Nanobody Recognition of a DUF3558 Domain Protein: A Worked Series of Substitutions

Target, the DUF3558 domain-containing protein from Streptomyces: MRLGTIARGLAPVAAALVGLGALGACSGDLSGEDDPSVNPGSGTAGSAQPGRYSGLPEPCGAVGDDTLRELLPGGDPEVYAGEPMVTYDTGRRVGCSWHLGAETGTHQLSVDLQRVISYDPGVSDDDQAELDFEERADEAGVPVGGADGGSAPPSDDPFAPRPLDGIGDVAFIDDRLTSTNPGERRAVTLAFRNANVLVTVQYTVSTTVADEDLDSGSLQQRAQTVARQLAEGFDS

Starting binder, a nanobody (VHH), with residues numbered sequentially along the chain: QVQLQESGGGLVQPGGSLRLSCAASGDISSLFALGWYRQSPGKQRELVATIWNDGDTYHVYSVKGRFTISRENAKNAWYLQMNSLKPEDTGVYYCHAWWNRTGQSWGQGTQVTVSS

The two are predicted to dock like this:
């Protein structure tokens, strides 16, 4: 069930209908100012400004072959072709998934690229993407909007979700280990924003044997290599 | 399992510098996270800085801008460059490594004393 509509800024028990006068700033309150310097960023200029990117790359070819072979070791060639996401609009969302199964475990990679469109004439596509990414980071428990010298300090657990530097405009990584009894499953999620595009990389490795080592360092590095290739692909 | 040994501690005047080194008995390039902790007199051990295998770093607020963690995989070592030392930086400094959530190693500690 989708919840996003109800939680868009209103408390369920509070009459969220109150205070919509500020939201109804489409009236003369916002547009009537003689000096627009008082209303910077209200979107008085460039209503629904388009974002930096007007399209999305082909996702199954966006990850290098050597990288795919490292993430999905020992697959037949058809594994590395990937399976494109079914979507109504490849200008707004694309993705690809790869799956390698074996008796001792599985490797799965998926990439998802979403080009954000603002429906608020006062908010550019890039600004809307920033807001959407901050919400995703907050849901993951990663403080990406900190004011005091950047990121808030992480917990004592270095495996906790954390921001990353050097991937897109802003990024975070989350790494979770789950027992599958008898095996284990490690799922790495890396999300980043590049202007008006939100990107998610999910890399999951599972084992069916108890002595398989699901090393966080290696799996996180592999996910980051994919993310860097995707980020670089926007500018080529 | 990796064994760790710190070096580089000592007595230094306020405003001075020290560089701590941690030597590991094995390859550190695959270790997930490497760190420095300290224990001040009468306090519990606390994190000072972390460096991950991807090169990202974190420094606690009290040392940010003065201390720098770094790693040198070819020498199986990582470092804490400590500049602008203050008396409150006095304590025993421990290096620490994580190879997974339950697998970790501690050094034996090296004393740092900042006093006039």
């Amino acid at each position: 069930m989708r919840l996003g509509t109800i939680a868009r800024g209103l408390a369920p028990v509070a009459a969220a209908l109150v205070g919509l006068g500020a939201l109804g700033a489409c009236s003369g309150d916002l547009s009537g100012e003689d000096d627009p310097s008082v209303n910077p960023g209200s979107g008085t200029a460039g209503s629904a400004q388009p974002g930096r990117y007007s399209g999305l790359p082909e996702p199954c070819g966006a990850v290098g072959d050597d990288t795919l072979r490292e993430l999905l070791p020992g697959g037949d060639p058809e594994v590395y072709a990937g399976e494109p996401m079914v979507t109504y609009d490849t200008g707004r969302r694309v993705g690809c998934s790869w799956h390698l199964g074996a008796e001792t475990g599985t490797h799965q990679l998926s990439v998802d690229l979403q080009r954000v469109i603002s429906y608020d004439p006062g908010v550019s596509d890039d600004d809307q993407a920033e807001l959407d990414f901050e919400e995703r980071a907050d849901e993951a428990g990663v403080p990406v909007g900190g004011a005091d010298g950047g990121s808030a300090p992480p917990s004592d657990d270095p495996f906790a979700p954390r921001p990353l530097d050097g991937i897109g405009d802003v990024a975070f990584i989350d790494d979770r280990l789950t027992s599958t009894n008898p095996g284990e499953r490690r799922a790495v999620t890396l999300a980043f924003r590049n202007a008006n595009v939100l990107v998610t990389v999910q890399y999951t490795v599972s084992t069916t044997v108890a002595d398989e080592d699901l090393d966080s360092g290696s799996l996180q590095q592999r996910a980051q290599t994919v993310a860097r290739q995707l980020a670089e692909g926007f500018d080529s | 399992q990796v064994q760790l040994q710190e070096s580089g501690g000592g007595l230094v005047q306020p405003g001075g510098s020290l560089r701590l080194s941690c030597a590991a008995s094995g390859d550190i390039s695959s270790l997930f996270a490497l760190g420095w902790y300290r224990q001040s007199p009468g306090k519990q051990r606390e994190l000072v800085a972390t460096i991950w295998n991807d090169g990202d770093t974190y420094h606690v607020y009290s040392v940010k801008g003065r201390f720098t963690i770094s790693r040198e995989n070819a020498k199986n070592a990582w470092y804490l460059q400590m500049n602008s030392l203050k008396p409150e930086d006095t304590g025993v400094y421990y290096c620490h490594a994580w190879w997974n959530r339950t697998g970790q190693s501690w050094g034996q500690g090296t004393q740092v004393t900042v006093s006039s």

Every structure and every effect on binding described here is computed from models, and none has been tested at the bench.

1. Should phenylalanine 32 to isoleucine and aspartate 54 to glutamate be made together, recognition of the target is predicted to deteriorate. Residue 32 sits in the binder's CDR1 and residue 54 in its CDR2. The first substitution replaces an aromatic ring with a branched aliphatic chain; the second keeps the negative charge on a longer side chain. Neither the parent nor the variant has a modelled pose reliable enough to assign contacts, so the structures don't explain the result, and the two changes can't be separated. The parent is kept.

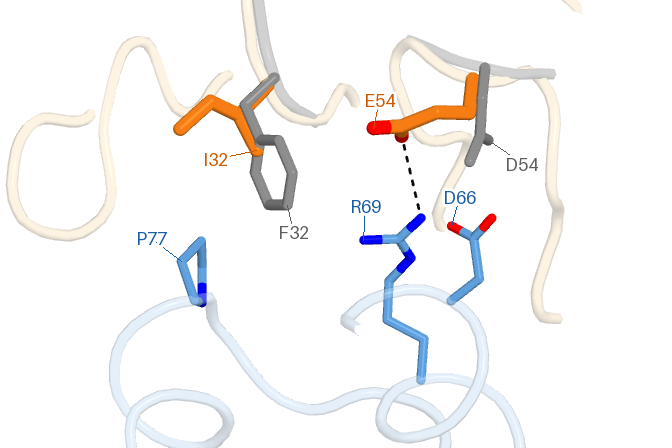
Close-up of phenylalanine 32 to isoleucine and aspartate 54 to glutamate, with the old side chains in gray, the new ones in orange and target residues Asp66, Arg69 and Pro77 in blue; the parent is laid onto the variant's pose. Throughout, dashed lines are the polar contacts of just the one model drawn; some don't hold up in repeat predictions, and the text doesn't count them.

2. As a result of serine 30 to glycine and phenylalanine 32 to asparagine, both in CDR1, some predicted affinity toward the target is lost. Glycine has no side chain to offer and gives the loop more freedom, while asparagine puts a small polar amide where a large hydrophobic ring was. Losing that ring may contribute, but with no dependable pose before or after, this is only an inference. The parent again stands unchanged.

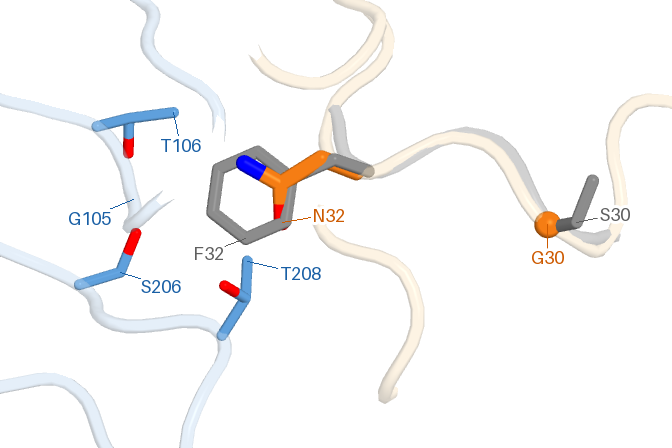
Close-up of phenylalanine 32 to asparagine and serine 30 to glycine, with target residues Gly105, Thr106, Ser206 and Thr208 drawn and the parent laid onto the variant's pose.

3. For the variant with aspartate 54 to asparagine and tyrosine 58 to glutamate, the interface with the target is predicted to bind worse. Both positions lie in CDR2. One substitution removes a negative charge while keeping a similar shape; the other introduces a negative charge and gives up an aromatic ring. The models place neither residue securely against the target, so it remains open which change does the harm. Neither is carried forward.

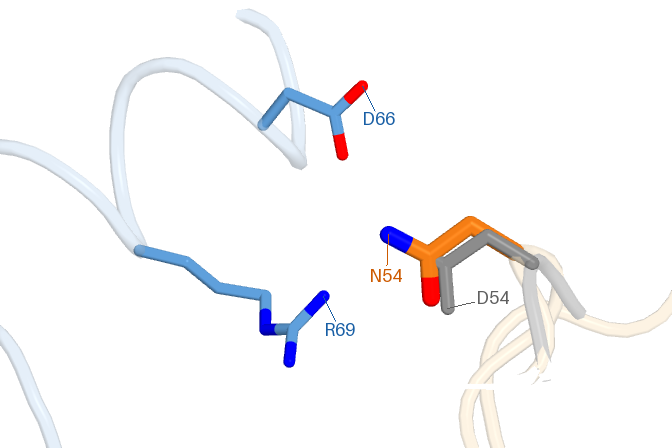
Close-up of aspartate 54 to asparagine, with target residues Asp66 and Arg69 drawn and the parent laid onto the variant's pose.

4. Engineered into the parent, phenylalanine 32 to tyrosine with tryptophan 52 to leucine is predicted to loosen binding to the target. In CDR1, tyrosine keeps the ring and adds a hydroxyl. In CDR2, leucine stays hydrophobic but is much smaller than tryptophan and not aromatic. The loss of the large ring at 52 is a plausible cause, though the pair doesn't isolate it and the modelled contacts are too uncertain to help. The parent is retained.

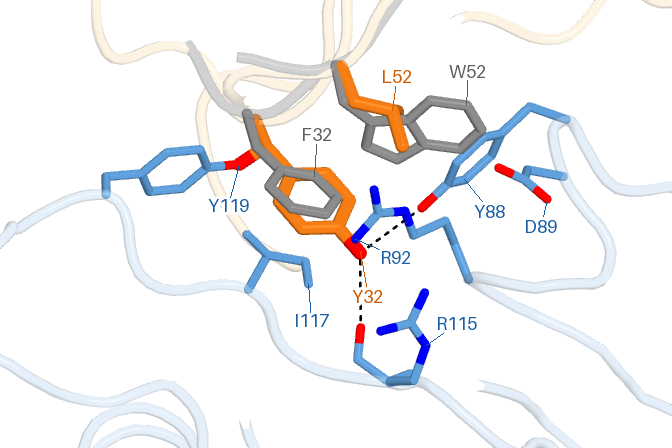
Close-up of phenylalanine 32 to tyrosine and tryptophan 52 to leucine, with target residues Tyr88, Asp89, Arg92, Arg115, Ile117 and Tyr119 drawn and the parent laid onto the variant's pose.

5. Carrying arginine 101 to tyrosine, the binder is predicted to underperform the parent in binding the target. This is a single substitution in CDR3, so the result belongs to it alone. A long, positively charged side chain gives way to a neutral aromatic one, and the lost charge may be what matters. No trustworthy contact is available on either side of the comparison to confirm that. Arginine stays in the parent.

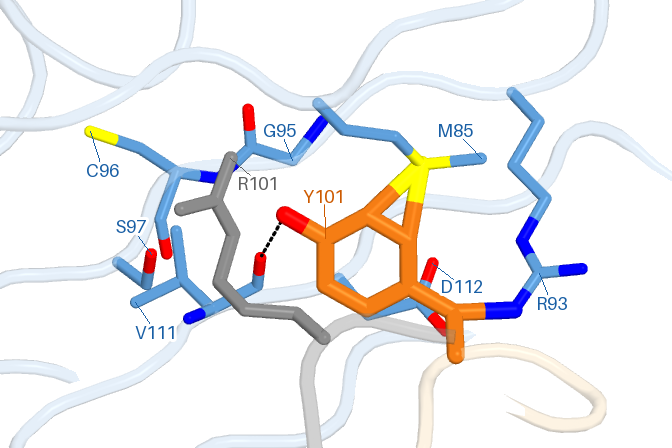
Close-up of arginine 101 to tyrosine, with target residues Met85, Arg93, Gly95, Cys96, Ser97, Val111 and Asp112 drawn and the parent laid onto the variant's pose.

6. The variant combining phenylalanine 32 to tyrosine with arginine 101 to tyrosine is predicted to bind the target worse. CDR1 gains a hydroxyl on a ring it already has, and CDR3 exchanges a positive charge for a ring. The CDR3 change is also unfavorable by itself, so it may account for the result here; the contribution of tyrosine 32 can't be read from this pair. The poses remain too uncertain to list contacts, and the parent is unchanged.

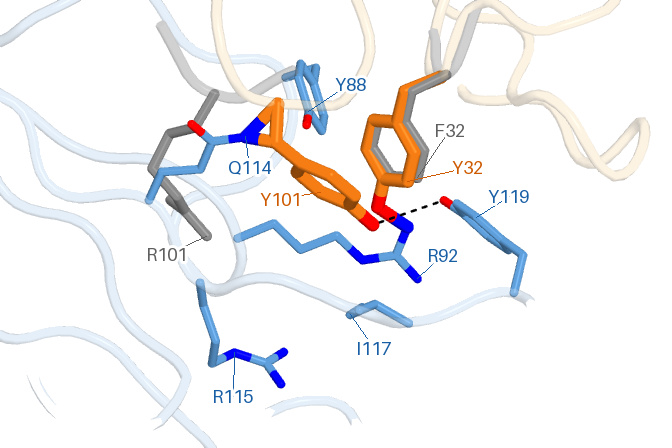
Close-up of arginine 101 to tyrosine and phenylalanine 32 to tyrosine, with target residues Tyr88, Arg92, Gln114, Arg115, Ile117 and Tyr119 drawn and the parent laid onto the variant's pose.

7. Should serine 30 to tyrosine and arginine 101 to tyrosine be made, recognition of the target is predicted to deteriorate. The first substitution puts a bulky aromatic residue in CDR1 in place of a small polar one; the second removes the positive charge from CDR3. Loss of that charge is again a reasonable suspect, but the models offer no firm contact for either residue. The parent keeps serine 30 and arginine 101.

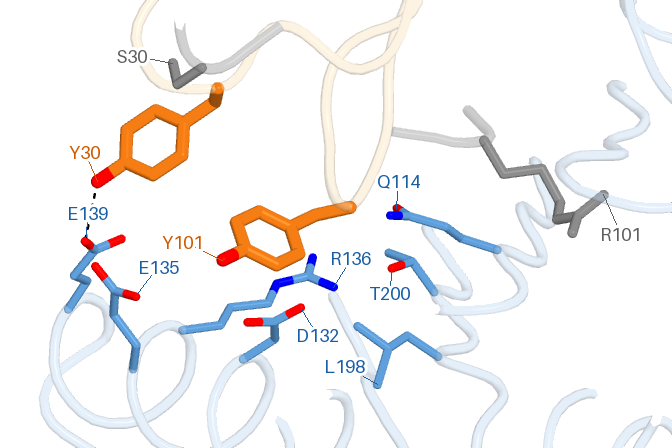
Close-up of arginine 101 to tyrosine and serine 30 to tyrosine, with target residues Gln114, Asp132, Glu135, Arg136, Glu139, Leu198 and Thr200 drawn and the parent laid onto the variant's pose.

8. As a result of asparagine 100 to leucine, some predicted affinity toward the target is lost. This lone CDR3 substitution trades a polar amide for a greasy side chain of similar size. The position may therefore prefer polarity to hydrophobic character, although no reliable pose shows what either residue would meet on the target. Asparagine remains in the parent.

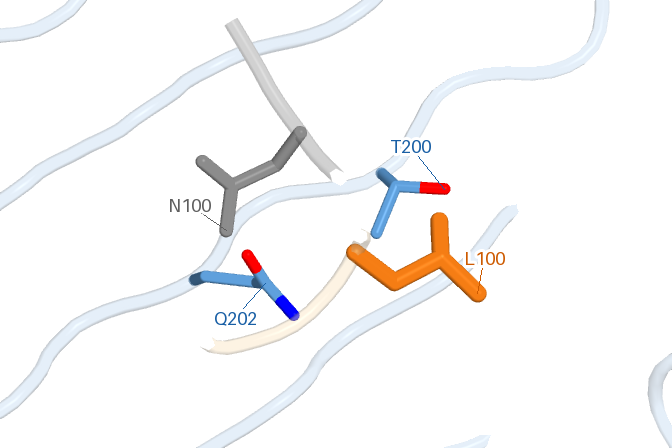
Close-up of asparagine 100 to leucine, with target residues Thr200 and Gln202 drawn and the parent laid onto the variant's pose.

9. For the variant with phenylalanine 32 to leucine, the interface with the target is predicted to bind worse. Only this CDR1 residue changes. Leucine is hydrophobic, as phenylalanine is, but lacks a ring, so grease alone may not be sufficient here. That reading rests on side-chain chemistry, since the contacts at this position are not yet modelled with confidence. The parent keeps phenylalanine.

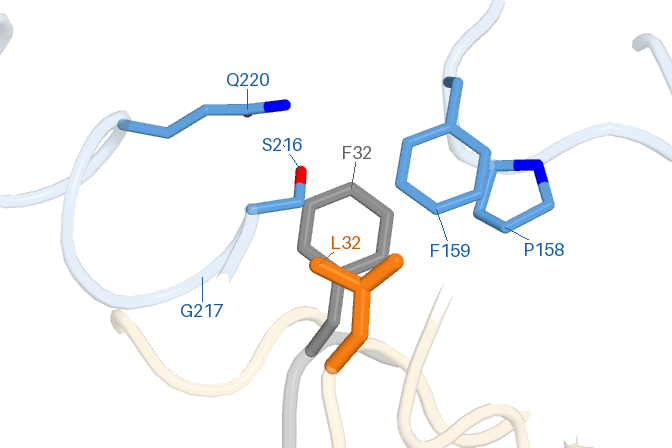
Close-up of phenylalanine 32 to leucine, with target residues Pro158, Phe159, Ser216, Gly217 and Gln220 drawn.

10. Engineered into the parent, phenylalanine 32 to histidine is predicted to loosen binding to the target. Histidine does have an aromatic ring, but a smaller and more polar one. An aromatic ring of any kind may therefore not be enough in this part of CDR1; size and hydrophobicity may count too. The uncertain poses neither support nor contradict this. The parent is kept as before.

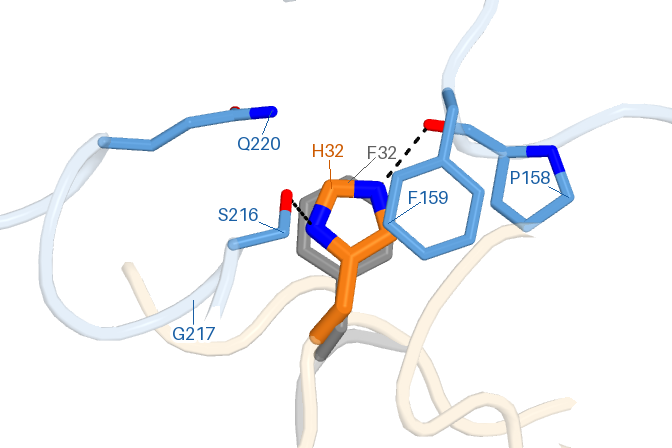
Close-up of phenylalanine 32 to histidine, with target residues Pro158, Phe159, Ser216, Gly217 and Gln220 drawn.

11. Carrying tryptophan 52 to glutamine, the binder is predicted to underperform the parent in binding the target. The substitution stands alone in CDR2 and replaces the largest aromatic side chain with a flexible polar one. Loss of hydrophobic surface is a likely reason, though no dependable contacts can be compared. Tryptophan 52 stays.

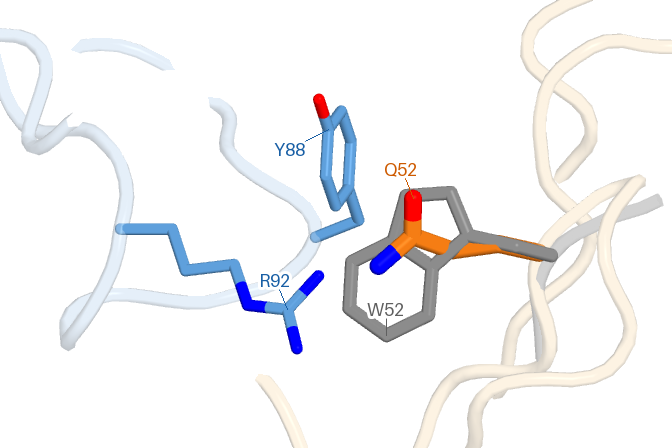
Close-up of tryptophan 52 to glutamine, with target residues Tyr88 and Arg92 drawn and the parent laid onto the variant's pose.

12. The variant with asparagine 100 to serine is predicted to bind the target better. Serine is smaller than asparagine but still polar, which may suit this CDR3 position. The parent's contacts here are unreliable, while in the variant serine 100 only grazes the target's Phe159. So slight a touch hardly explains the gain by itself. Serine 100 is carried forward, and this variant becomes the parent.

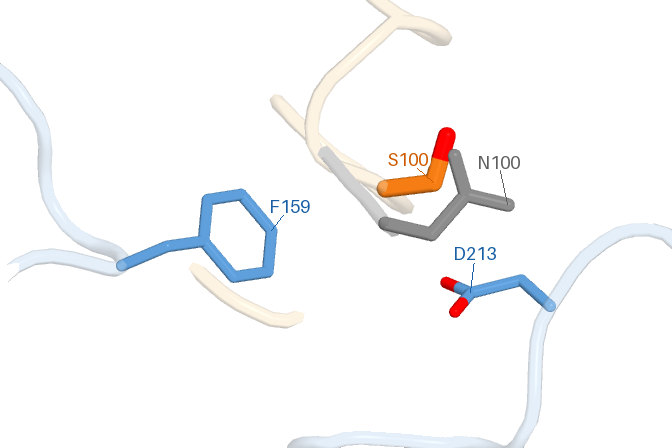
Close-up of asparagine 100 to serine, with target residues Phe159 and Asp213 drawn.

13. Should phenylalanine 32 to tyrosine and aspartate 56 to asparagine be made, recognition of the target is predicted to improve by a large margin. In the parent, the CDR1 phenylalanine already lies against the target's Pro158, Phe159, Ser216, Gly217 and Gln220. Tyrosine keeps all of that and adds hydrogen bonds to the backbone of Pro158 and to Gln220. In CDR2, aspartate 56 forms a salt bridge with the target's Arg162 but sits close to Asp165, a like charge. Asparagine gives up the salt bridge, rests against Leu164 and hydrogen-bonds to the backbone of Asp165. Relief of the charge repulsion may help, but the pair leaves the credit undivided. Both substitutions enter the parent.

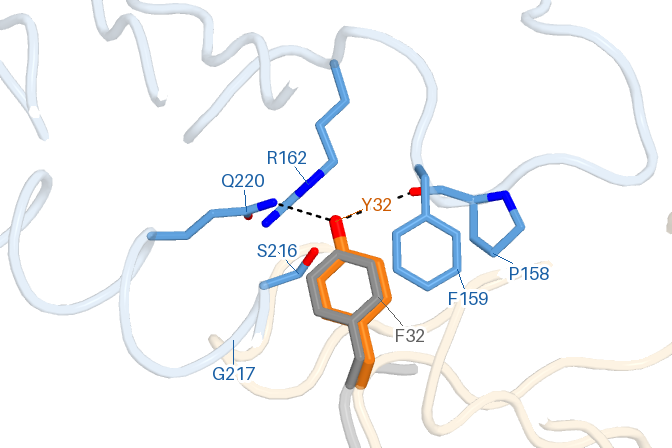
Close-up of phenylalanine 32 to tyrosine, with target residues Pro158, Phe159, Arg162, Ser216, Gly217 and Gln220 drawn.

14. As a result of asparagine 56 to aspartate and arginine 101 to tyrosine, much of the predicted affinity toward the target is lost. The first substitution restores the earlier CDR2 residue. The second removes a CDR3 arginine that, in the parent, forms a salt bridge with the target's Asp157 and lies against Phe159. Neutral tyrosine can't replace that salt bridge, which probably contributes to the loss. The variant no longer has a reliable pose, and the shares of the two changes are unknown. The parent keeps asparagine 56 and arginine 101.

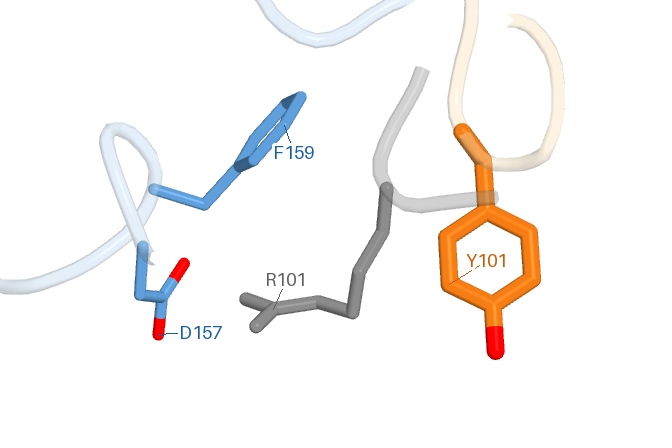
Close-up of arginine 101 to tyrosine, with target residues Asp157 and Phe159 drawn and the variant laid onto the earlier design's pose.

15. For the variant with tyrosine 32 to methionine and aspartate 54 to glutamine, the interface with the target is predicted to bind far worse. In the parent, tyrosine 32 combines broad packing with hydrogen bonds to Gln220 and the backbone of Pro158, while aspartate 54 in CDR2 pairs with the target's Arg162 and hydrogen-bonds to Gln224. Methionine has neither ring nor hydroxyl, and neutral glutamine can't form a salt bridge. Either loss could matter, and the confident pose disappears with them. The parent is unchanged.

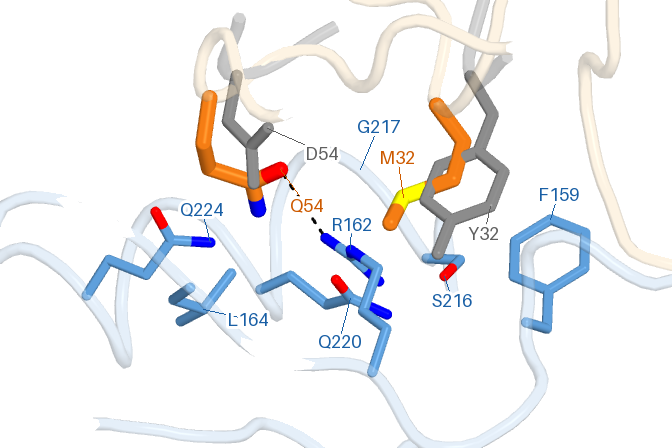
Close-up of tyrosine 32 to methionine and aspartate 54 to glutamine, with target residues Phe159, Arg162, Leu164, Ser216, Gly217, Gln220 and Gln224 drawn.

16. Engineered into the parent, asparagine 53 to phenylalanine with tyrosine 58 to serine is predicted to tighten binding to the target. Both residues are in CDR2. Asparagine 53 makes only marginal contact with the target's Gly217 and Gln221, whereas phenylalanine packs against Gly217 and Gln220. Tyrosine 58 gives up its packing on Pro153, and serine merely brushes Pro154. Elsewhere, the binder's leucine 47 now packs against Asp156, and its tyrosine 61 reaches Pro154 and hydrogen-bonds to the backbone of Gly150. The larger hydrophobic surface at 53 may help, but the pair doesn't isolate it. Both substitutions are carried forward.

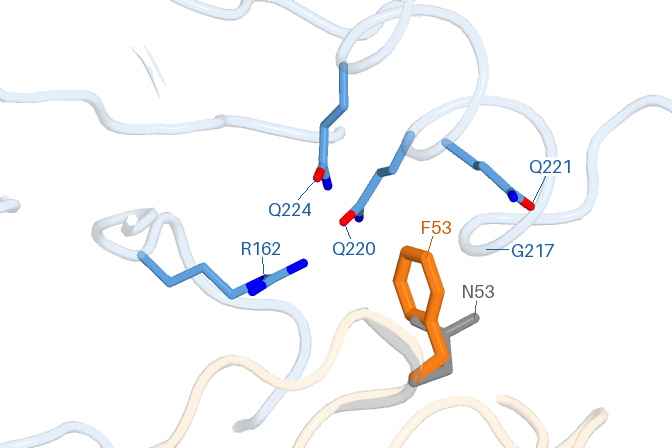
Close-up of asparagine 53 to phenylalanine, with target residues Arg162, Gly217, Gln220, Gln221 and Gln224 drawn.

17. Carrying tyrosine 32 to phenylalanine and phenylalanine 53 to isoleucine, the binder is predicted to underperform the parent in binding the target. Phenylalanine 32 keeps the packing but loses both hydrogen bonds, as it has no hydroxyl. Isoleucine 53 makes only faint contact with Gly217 and Gln221, and the tyrosine 61 contacts with Gly150 and Pro154 vanish too. These losses fit the outcome, but can't be ranked against one another. The parent is kept.

The best design is therefore the parent from the sixteenth variant, predicted to bind far better than the starting nanobody. It carries tyrosine 32, phenylalanine 53, asparagine 56, serine 58 and serine 100: QVQLQESGGGLVQPGGSLRLSCAASGDISSLYALGWYRQSPGKQRELVATIWFDGNTSHVYSVKGRFTISRENAKNAWYLQMNSLKPEDTGVYYCHAWWSRTGQSWGQGTQVTVSS

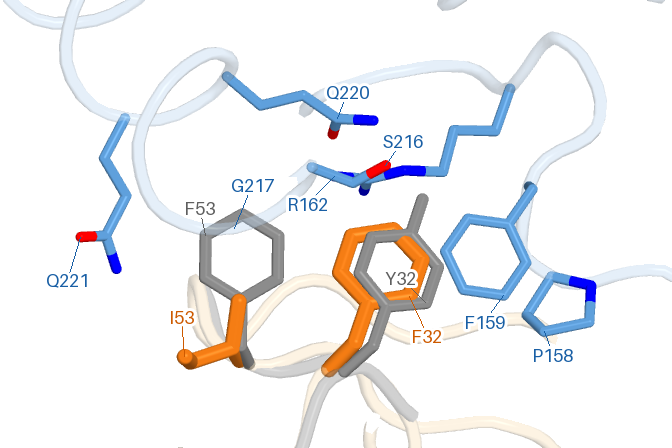
Close-up of tyrosine 32 to phenylalanine and phenylalanine 53 to isoleucine, with target residues Pro158, Phe159, Arg162, Ser216, Gly217, Gln220 and Gln221 drawn.



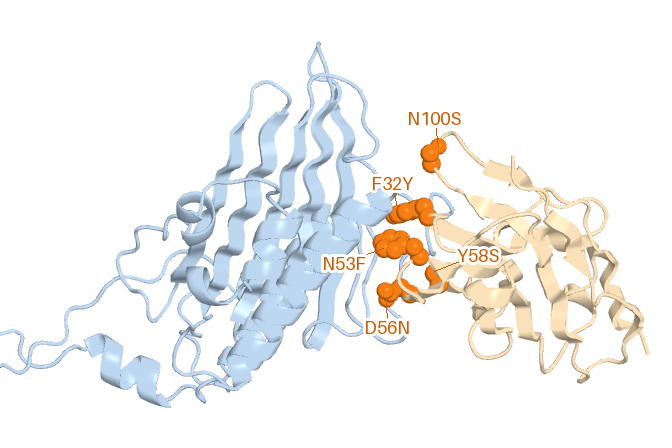

The whole final complex, with the target in pale blue, the binder in pale orange and the side chains that differ from the start as orange spheres.What this target wants from a binder, as the predictions have it, is a surface that fits two neighboring regions: the loop running from about Asp148 to Asp165, and the helix around Ser216 to Gln224. Binder position 32 sits where they meet, and the predictions favor tyrosine there, with a ring for packing and a hydroxyl for hydrogen bonding. Leucine and histidine each fare worse than phenylalanine when tested alone. Tyrosine's advantage is seen only in combinations, and it doesn't rescue the variants that also change tryptophan 52 or arginine 101.

Position 52 favors tryptophan, which in the final model packs on Pro158 and Arg162 and hydrogen-bonds to the backbone of Pro158; glutamine alone is worse. Position 53 appears to suit a large aromatic residue, and position 54 an acid facing Arg162, but both lessons come from paired changes. Even glutamate at 54 appears only in a losing pair, so charge alone may not suffice.

At position 56, neutral, polar asparagine looks preferable to aspartate beside Asp165, again with the doubt that paired changes bring. Position 101 favors a positive charge opposite Asp157, and tyrosine is worse there even alone. Position 100 favors small, polar serine over asparagine, and leucine is worse than asparagine. Lysine 64, which forms a salt bridge with Asp148, and tryptophan 98, which packs on Pro158 and Phe159, also support the final model, though neither is tested by substitution.

The predictions therefore advise against shrinking the aromatic residues at 32 and 52, removing the positive charge at 101, or placing an acid near Asp165 without a compensating reason.